# Editing an antibody Fv against an Alistipes DUF2089 protein

A lysine on one of the target's helices stood out at this site, since three aspartates of the starting antibody formed salt bridges with it. The target was a DUF2089 family protein from Alistipes sp.

Target sequence: MATKKLPKVCPSCGGVLNVHMMHCTGCETTIEGDYVLPTLMRLSEEDQKFVYDFMMCSGSLKALAQKMGLSYPSVRNRLDELIDELGRLG

Starting Fv: VH: EVQLVESGGGLVQPDGSLRLSCAVSGYSFSEEYAMNWIRQTPGKGLEWVASVDDDGDTDYNPSVKGRITISRDGSKNTFYLQMNSLRAEDTAVYYCAKYNFRSSGSPRIVWGQGTLVTVSS VL: DIQLTQSPSSLSASVGDRVTITCRASKSVEYYGRNYLNWYQQKPGRAPKLLIYAASRLESGVPSRFSGSGSGTDFTLTISSLQPEDFATYYCQQDLLTLRTFGQGTKVEIK

Modelled complex:
């Protein structure tokens, strides 16, 4: 089964989407409600990918920079901007 | 206000050595930085030479690797560029530049005014 | 390694003109959705001054007539209404990779 990306903003007005329905992939149970996405899920896909790669380096920016072949300032600036975005979502 | 002043430039013969200094004053509230040396050759433009961060880690342009060493003194206010086996192509104005991480309302990068190095017989 | 090519190499313009300078990277400078492309201004006898970072973000204290745009490999610096103090040489620079590189510069001259 192909997995689609989770939409997070309304395509008509640009407003924030909440989750109204979830279904269990193991049985046919559905859960309906109005659920706000957790803060980390509201990050862009690029931000989420960065968080994942950063944590897989045990939180070492220098290890991440070395692994990716990037300068330390480039990964540091990326992290600082992500931290600022988290503060705004907060 | 953070200010950087380069010194130690001058005329040197090919295969000679020279040590440039970068004095940092006007203490910044940024504790995390990357110090850079960047040179500008007449008519060619700008070339990054080397960097050292606040942890002491260094990086070098491959074009100068093995001949040029960046360092800082243990008291944190002076940075050096040791230049050995100098060649005519090393003739340039050398700038130090301090990149500040997590700056808020402060300049992200501060440059010195440069010091001229001339390599000629 | 990433080489940056600017065009034009020089241009002549009058006060009030709209000026556009381009920078092309040999490889993308975009990573995790951020473009690692900076613009500097340099006047004769002076150190470079940062104008734009992350392709489009204005450095503190830089006049709003300066703007940057582009992504990936193609970038533009625009001066919406040239002022007497804007006659200078402009450089693009990438800071994605450890080997930082600069464009060759664009000289903006009076007339």
């Amino acid at each position: 089964m192909a997995t689609k990306k989770l939409p997070k903003v309304c395509p008509s007005c640009g407003g924030v989407l909440n989750v109204h329905m979830m279904h269990c992939t193991g049985c046919e149970t559905t859960i309906e409600g109005d659920y706000v996405l957790p803060t980390l899920m509201r990050l862009s896909e690029e931000d989420q990918k960065f968080v994942y790669d950063f944590m897989m380096c045990s939180g070492s920016l220098k290890a991440l920079a070395q692994k990716m072949g990037l300068s330390y300032p480039s990964v540091r600036n990326r992290l600082d901007e992500l931290i600022d975005e988290l503060g705004r979502l907060g | 206000e953070v200010q950087l002043v380069e010194s130690g430039g001058g005329l040197v013969q090919p295969d000679g050595s020279l040590r440039l200094s970068c004095a940092v004053s006007g203490y910044s509230f940024s504790e995390e930085y990357a110090m850079n040396w960047i040179r500008q050759t007449p008519g060619k433009g700008l070339e990054w030479v080397a960097s050292v961060d606040d942890d002491g880690d260094t990086d070098y342009n491959p074009s100068v690797k093995g001949r040029i060493t960046i360092s800082r003194d243990g008291s944190k206010n002076t940075f050096y560029l040791q230049m050995n086996s100098l060649r005519a192509e090393d003739t340039a104005v050398y700038y130090c530049a301090k990149y500040n991480f997590r700056s808020s309302g402060s300049p992200r990068i501060v440059w010195g005014q440069g010091t001229l190095v001339t390599v000629s017989s | 390694d990433i080489q940056l090519t600017q065009s034009p190499s020089s241009l002549s313009a009058s006060v009030g003109d709209r000026v556009t300078i381009t920078c092309r990277a040999s490889k993308s400078v975009e990573y995790y959705g951020r473009n690692y492309l900076n613009w500097y201004q340099q006047k004769p006898g002076r150190a470079p001054k940062l104008l734009i970072y992350a392709a489009s973000r204005l450095e503190s204290g830089v006049p709003s007539r300066f703007s940057g745009s582009g992504s990936g490999t193609d970038f533009t610096l625009t001066i919406s209404s040239l002022q007497p103090e804007d006659f200078a040489t402009y450089y693009c620079q990438q800071d994605l990779l450890t080997l930082r590189t600069f464009g060759q510069g664009t000289k903006v001259e009076i007339k």

Every structure and binding outcome here was predicted computationally, not measured. HC and LC mark the antibody's heavy and light chains, each numbered sequentially; unprefixed residues are the target's. Each mutant was made from, and compared with, the best design so far, called the reference.

## HC Arg102 to Trp, LC Thr98 to Lys

HC Arg102 paired with Asp80 but lay near the like-charged Arg76, while LC Thr98 grazed Ser71. The mutant ranked better and became the reference. The tryptophan rested on Asn77 and Glu81, with a backbone hydrogen bond to Asn77. The lysine bonded to Gln66, and HC Ser103 took over Asp80. Relieved repulsion may have helped, though neither edit was isolated.

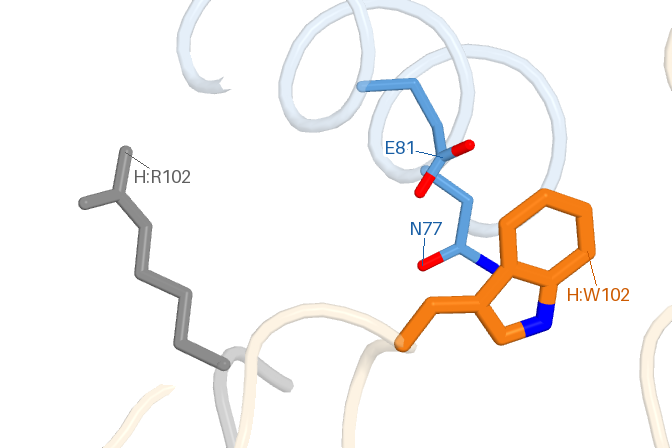
HC Arg102 (gray) to Trp (orange) beside Asn77 and Glu81 (blue), with the old binder laid onto the new pose. Here and below, any dashes link polar atoms that lie close in one sampled model; the description keeps to bonds found in a majority of the models.

## HC Phe101 to Arg, LC Tyr32 to Asn

HC Phe101 covered Pro73, Arg76 and Asn77; LC Tyr32 lay against Lys49, Phe50 and Arg78 and hydrogen-bonded to Asp53. The predicted effect was negative. The arginine reached Asp80 but sat near Arg76, and the asparagine kept the hydrogen bonds while packing only against Lys49. Repulsion and lost aromatic surface probably outweighed the new salt bridge.

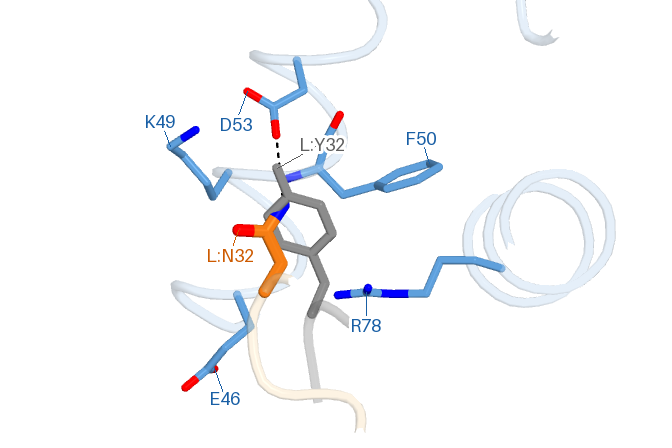
LC Tyr32 to Asn, with Lys49, Phe50, Asp53 and Arg78.

## LC Tyr36 to Glu, LC Leu97 to Arg

LC Tyr36, in CDR-L1, leaned on Ser74 and bonded to its backbone; LC Leu97 skimmed the Gly69 to Ser71 loop. This mutant ranked far lower. It could not be placed reliably, so no contacts explained the drop.

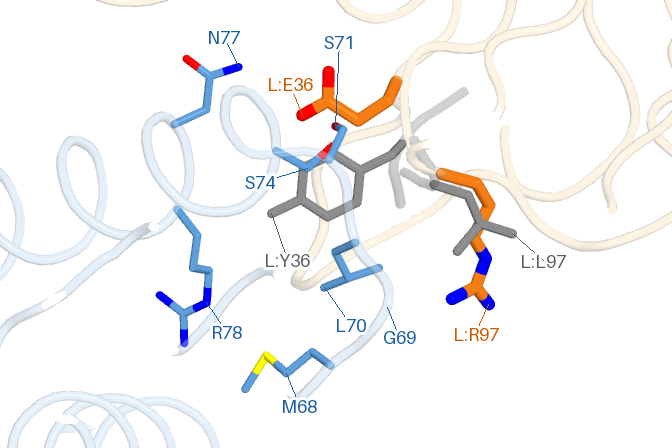
LC Tyr36 to Glu and LC Leu97 to Arg, near Leu70, Ser71 and Ser74.

## HC Ser103 to Tyr

HC Ser103, in CDR-H3, sat against Asp80 and hydrogen-bonded to it. Tyrosine was expected to reduce affinity sharply. The pose was uncertain, but the ring may have been too bulky here.

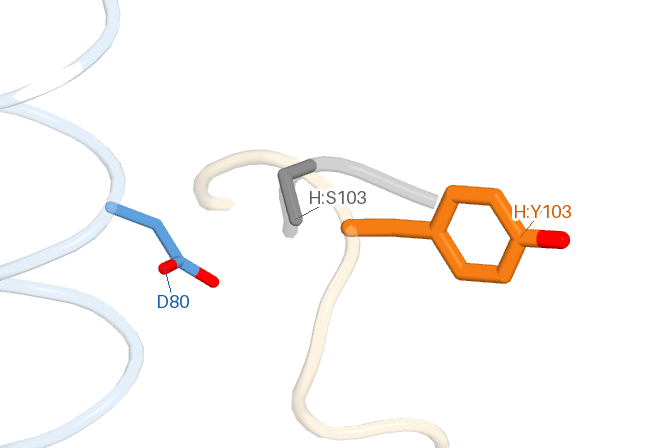
HC Ser103 to Tyr beside Asp80, laid onto the earlier pose.

## HC Asp55 to Gly, LC Tyr36 to Glu

HC Asp55, in CDR-H2, paired with Lys62, and LC Tyr36 held Ser74. The mutant was far inferior by the score, with no dependable pose. Two poor results cast suspicion on LC Glu36, although it was never tried alone.

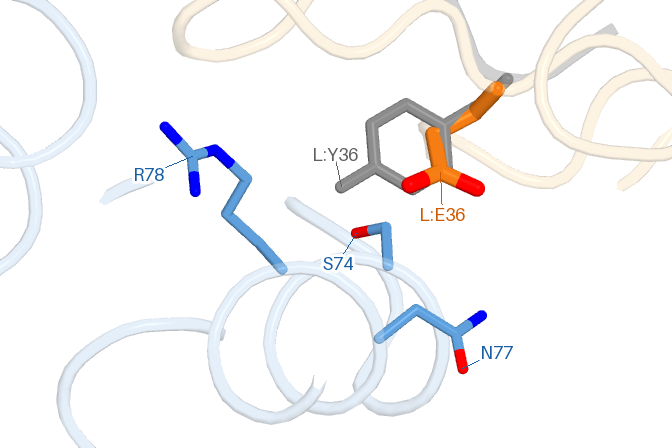
LC Tyr36 to Glu, with Ser74, Asn77 and Arg78.

## LC Leu97 to Met

LC Leu97, in CDR-L3, made only glancing contact with Gly69, Leu70 and Ser71. Methionine was expected to enhance affinity and was carried forward. It settled against Leu70, while LC Lys98 exchanged Gln66 for a main-chain hydrogen bond with Gly69. An unbranched, flexible side chain probably fitted this loop more easily.

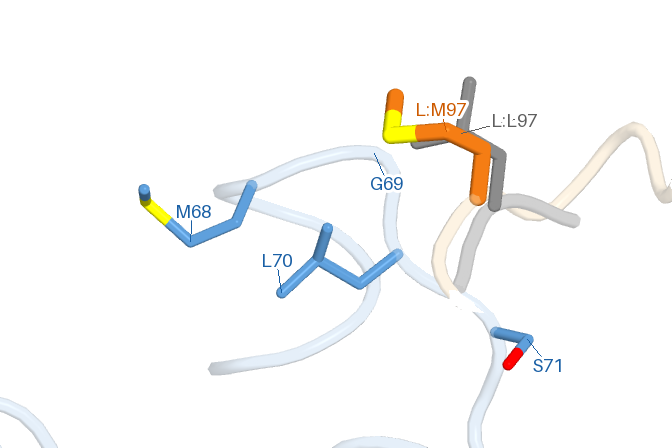
LC Leu97 to Met, beside Met68, Gly69, Leu70 and Ser71.

## LC Leu96 to His, LC Arg100 to Val

LC Leu96 rested on Leu70 and made backbone hydrogen bonds with Ser71 and Ser74; LC Arg100 brushed Ser71 and Pro73. The pair ranked worse. In a shifted pose, the histidine scarcely reached the loop and the valine had no stable partner. Losing the leucine's anchoring was a plausible cause.

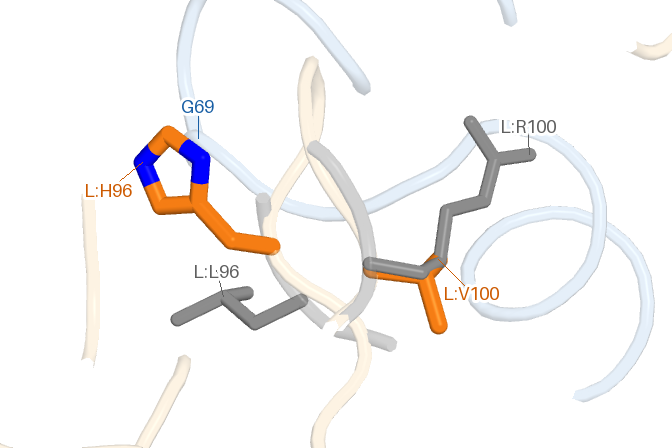
LC Leu96 to His and LC Arg100 to Val, with Gly69 and the old binder superposed on the new pose.

## LC Arg34 to Lys

LC Arg34, in CDR-L1, paired with Glu81 and lay against Arg78 despite their like charges. Lysine ranked lower. It kept both partners, so the contacts offered no clear explanation; perhaps the flat guanidinium group stacked better on Arg78.

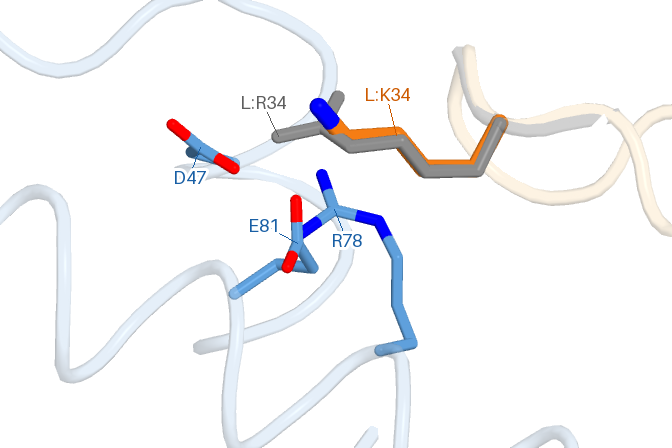
LC Arg34 to Lys, with Asp47, Arg78 and Glu81.

## LC Arg34 to Lys, LC Arg57 to Gln

Both arginines formed salt bridges with Glu81. Replacing them had a strongly negative predicted effect. The pose moved, the lysine ended up against Asn77, and the glutamine made no lasting contact. Pairing with Glu81 likely helped orient the Fv.

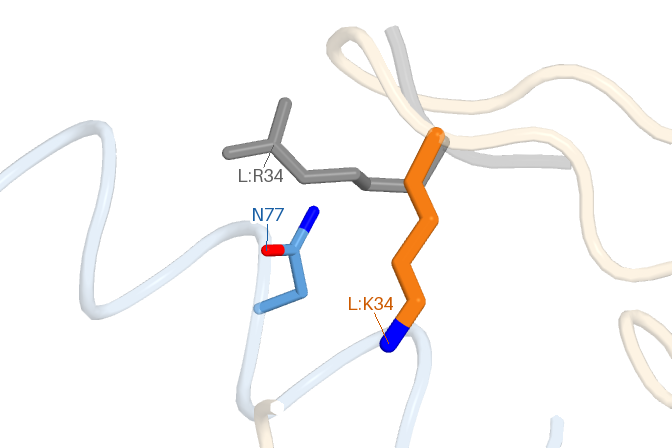
LC Arg34 to Lys near Asn77, with the old binder laid onto the new pose.

## HC Glu32 to Met, HC Phe101 to Leu

HC Glu32, in CDR-H1, paired with Arg76, and HC Phe101 spanned Tyr72, Pro73, Arg76 and Asn77. The mutant ranked far worse and gave no trustworthy pose. The lost charge, the lost ring or both could have been responsible.

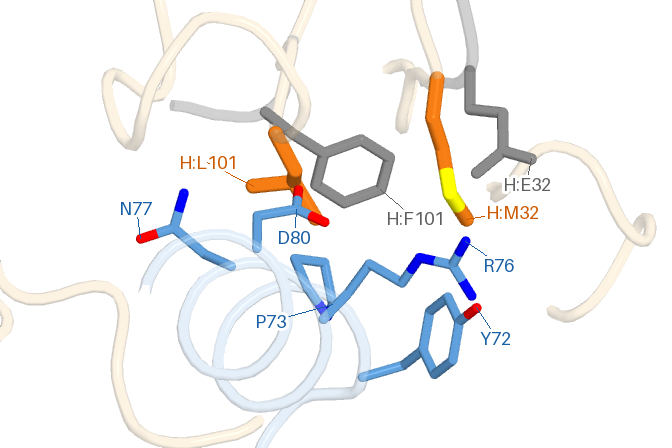
HC Glu32 to Met and HC Phe101 to Leu, with Tyr72, Pro73, Arg76 and Asn77.

## HC Ser103 to Lys, LC Tyr36 to Leu

The serine hydrogen-bonded to Asp80, the tyrosine to the Ser74 backbone. These edits were expected to reduce affinity greatly. Despite its complementary charge, the lysine did not hold Asp80, and the leucine touched Ser74 without bonding. Both positions may have depended on a well-placed hydroxyl.

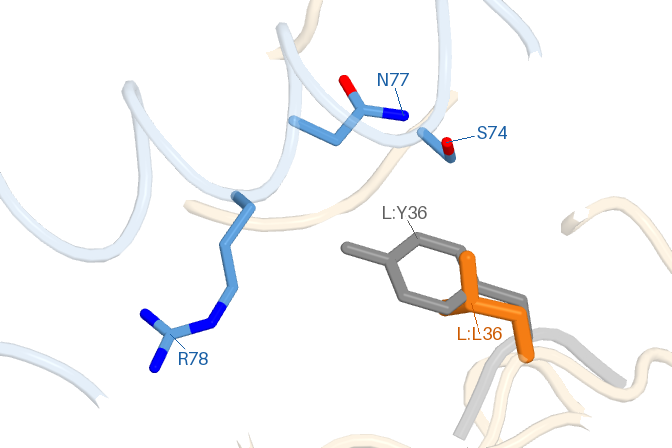
LC Tyr36 to Leu, with Ser74, Asn77 and Arg78.

## HC Trp102 to Ser

HC Trp102 lay across Asn77 and Glu81. With serine, the design ranked far lower. The small residue found no stable contact, and neighboring HC Tyr99 lost its bond to Asn77, suggesting that the indole also braced CDR-H3 against the helix.

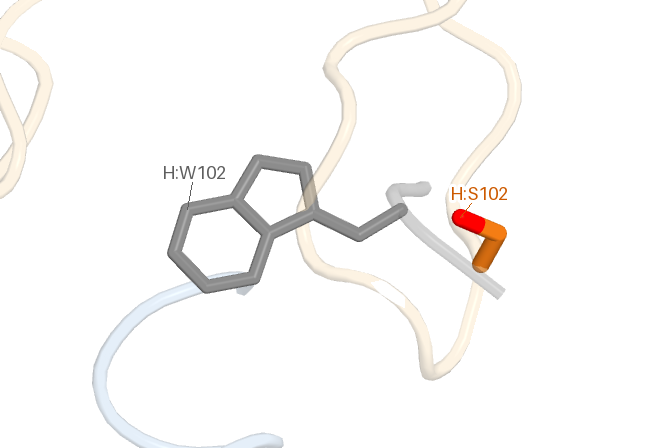
HC Trp102 to Ser, with the old binder superposed on the new pose.

## HC Glu32 to Asp

HC Glu32 formed a salt bridge with Arg76. Aspartate ranked about the same, and the reference stayed. The bridge survived with added packing, although LC Met97 slipped off Leu70. Charge seemed to matter more than length.

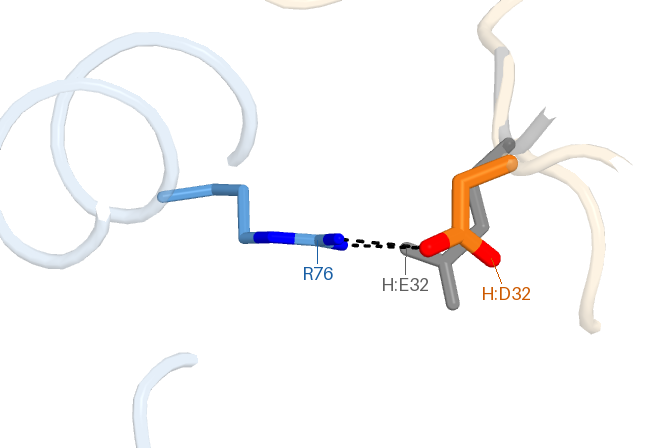
HC Glu32 to Asp, beside Arg76.

## HC Tyr99 to Phe, LC Tyr32 to Phe

HC Tyr99 touched Pro73 and bonded to Asn77; LC Tyr32 bonded to Asp53 amid Glu46, Lys49, Phe50 and Arg78. Removing both hydroxyls was far inferior by the score. HC Phe99 had no persistent contact, and LC Phe32 kept only Glu46 and Arg78. One or both hydrogen bonds probably held the rings in place.

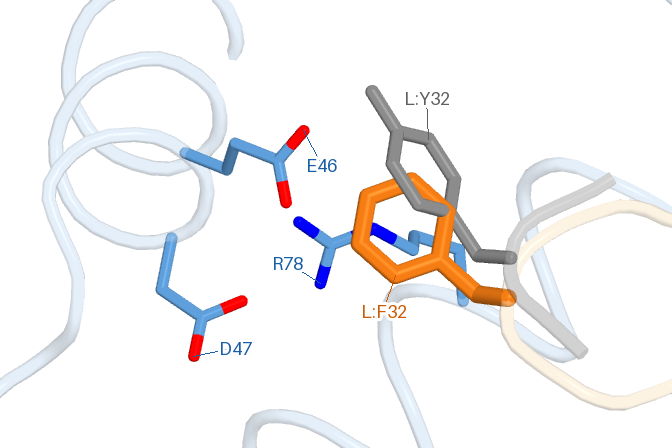
LC Tyr32 to Phe near Glu46, Asp47 and Arg78, with the old binder laid onto the new pose.

## LC Tyr31 to Arg, LC Tyr32 to Phe

LC Tyr31 nestled among Phe50, Leu70, Val75 and Arg78, while LC Tyr32 bonded to Asp53. The predicted effect was strongly negative, and no reliable pose emerged. Arginine would plausibly suit a greasy patch beside Arg78 poorly, but the neighbor's missing hydroxyl may also have counted.

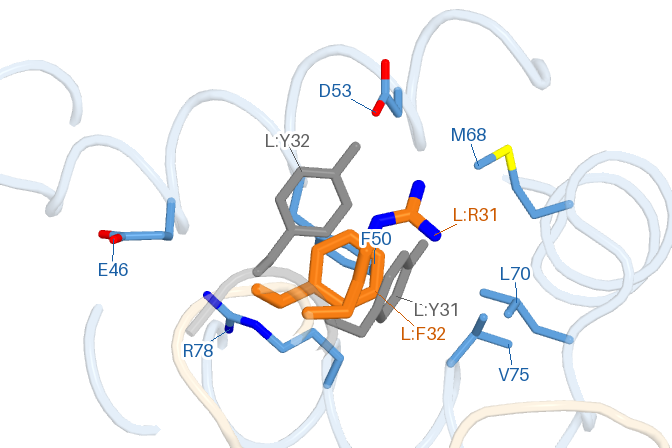
LC Tyr31 to Arg and LC Tyr32 to Phe on the earlier pose, with Phe50, Asp53, Leu70 and Arg78.

## LC Lys98 to Asn

LC Lys98 met Gly69 through a main-chain hydrogen bond. Asparagine ranked much worse. It merely grazed Leu70 and Ser71, and CDR-H3 lost contacts with Pro73 and Asn77. The side chain may have influenced the loop's shape, and thereby the seating of the Fv.

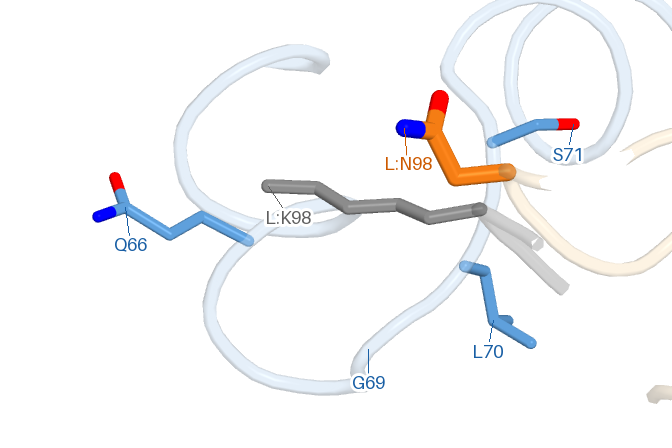
LC Lys98 to Asn, with Gln66, Gly69, Leu70 and Ser71.

## HC Asp53 to Leu, LC Tyr31 to Phe

HC Asp53 was one of three partners of Lys62; LC Tyr31 touched Phe50, Leu70, Val75 and Arg78. The mutant ranked higher and became the reference. The leucine found Tyr72 and the phenylalanine added Met68, though LC Met97 left Leu70. Nonpolar packing apparently outweighed one salt bridge, but neither edit could be credited alone.

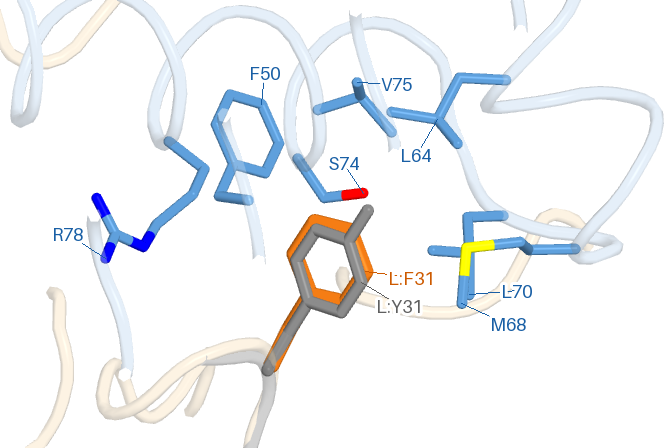
LC Tyr31 to Phe, among Phe50, Met68, Leu70, Val75 and Arg78.

## HC Ser103 to Tyr, revisited

In the new reference, HC Ser103 still bonded to Asp80. Tyrosine again ranked far worse. It hardly reached Asn77 or Asp80, and HC Tyr99 and HC Phe101 both lost Asn77, consistent with bulk displacing the loop.

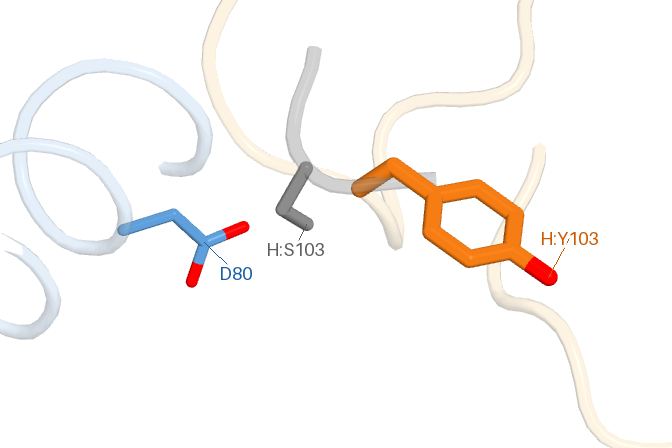
HC Ser103 to Tyr, beside Asp80.

## What the target wanted

The best design carried HC Leu53, HC Trp102, LC Phe31, LC Met97 and LC Lys98. It ranked far better than the start, with moderate confidence in its predicted interface.

Final Fv: VH: EVQLVESGGGLVQPDGSLRLSCAVSGYSFSEEYAMNWIRQTPGKGLEWVASVLDDGDTDYNPSVKGRITISRDGSKNTFYLQMNSLRAEDTAVYYCAKYNFWSSGSPRIVWGQGTLVTVSS VL: DIQLTQSPSSLSASVGDRVTITCRASKSVEFYGRNYLNWYQQKPGRAPKLLIYAASRLESGVPSRFSGSGSGTDFTLTISSLQPEDFATYYCQQDLMKLRTFGQGTKVEIK

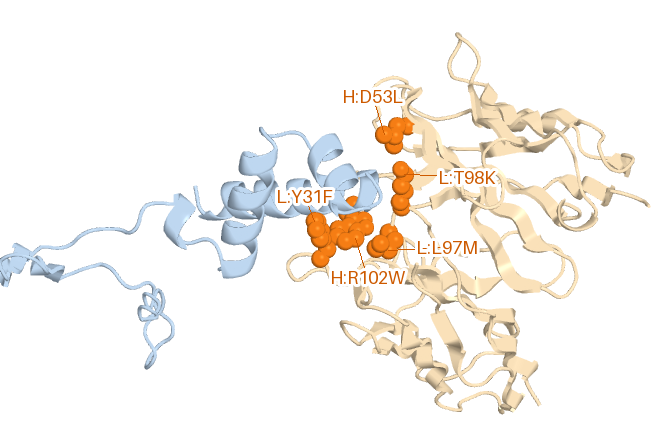
The final complex, with the target pale blue, the binder pale orange and the changed side chains as orange spheres.

Along the helix from Tyr72 to Glu81, the predictions favored aromatic residues at HC positions 99, 101 and 102, followed by the small HC Ser103. They favored nonpolar side chains at LC positions 31, 96 and 97 around Leu70, with lysine over asparagine at LC position 98, and accepted HC Leu53 against Tyr72. Tyrosine was preferred at HC position 99 and LC positions 32 and 36, though those were only tested in paired edits.

The favored charges were complementary: acids facing Lys62 and Arg76, and arginines facing Glu81. The predictions argued against enlarging HC Ser103, shrinking HC Trp102, removing bonded hydroxyls, placing positive charge beside Arg76, or disturbing the backbone pairing of CDR-L3 with Gly69 and Ser71.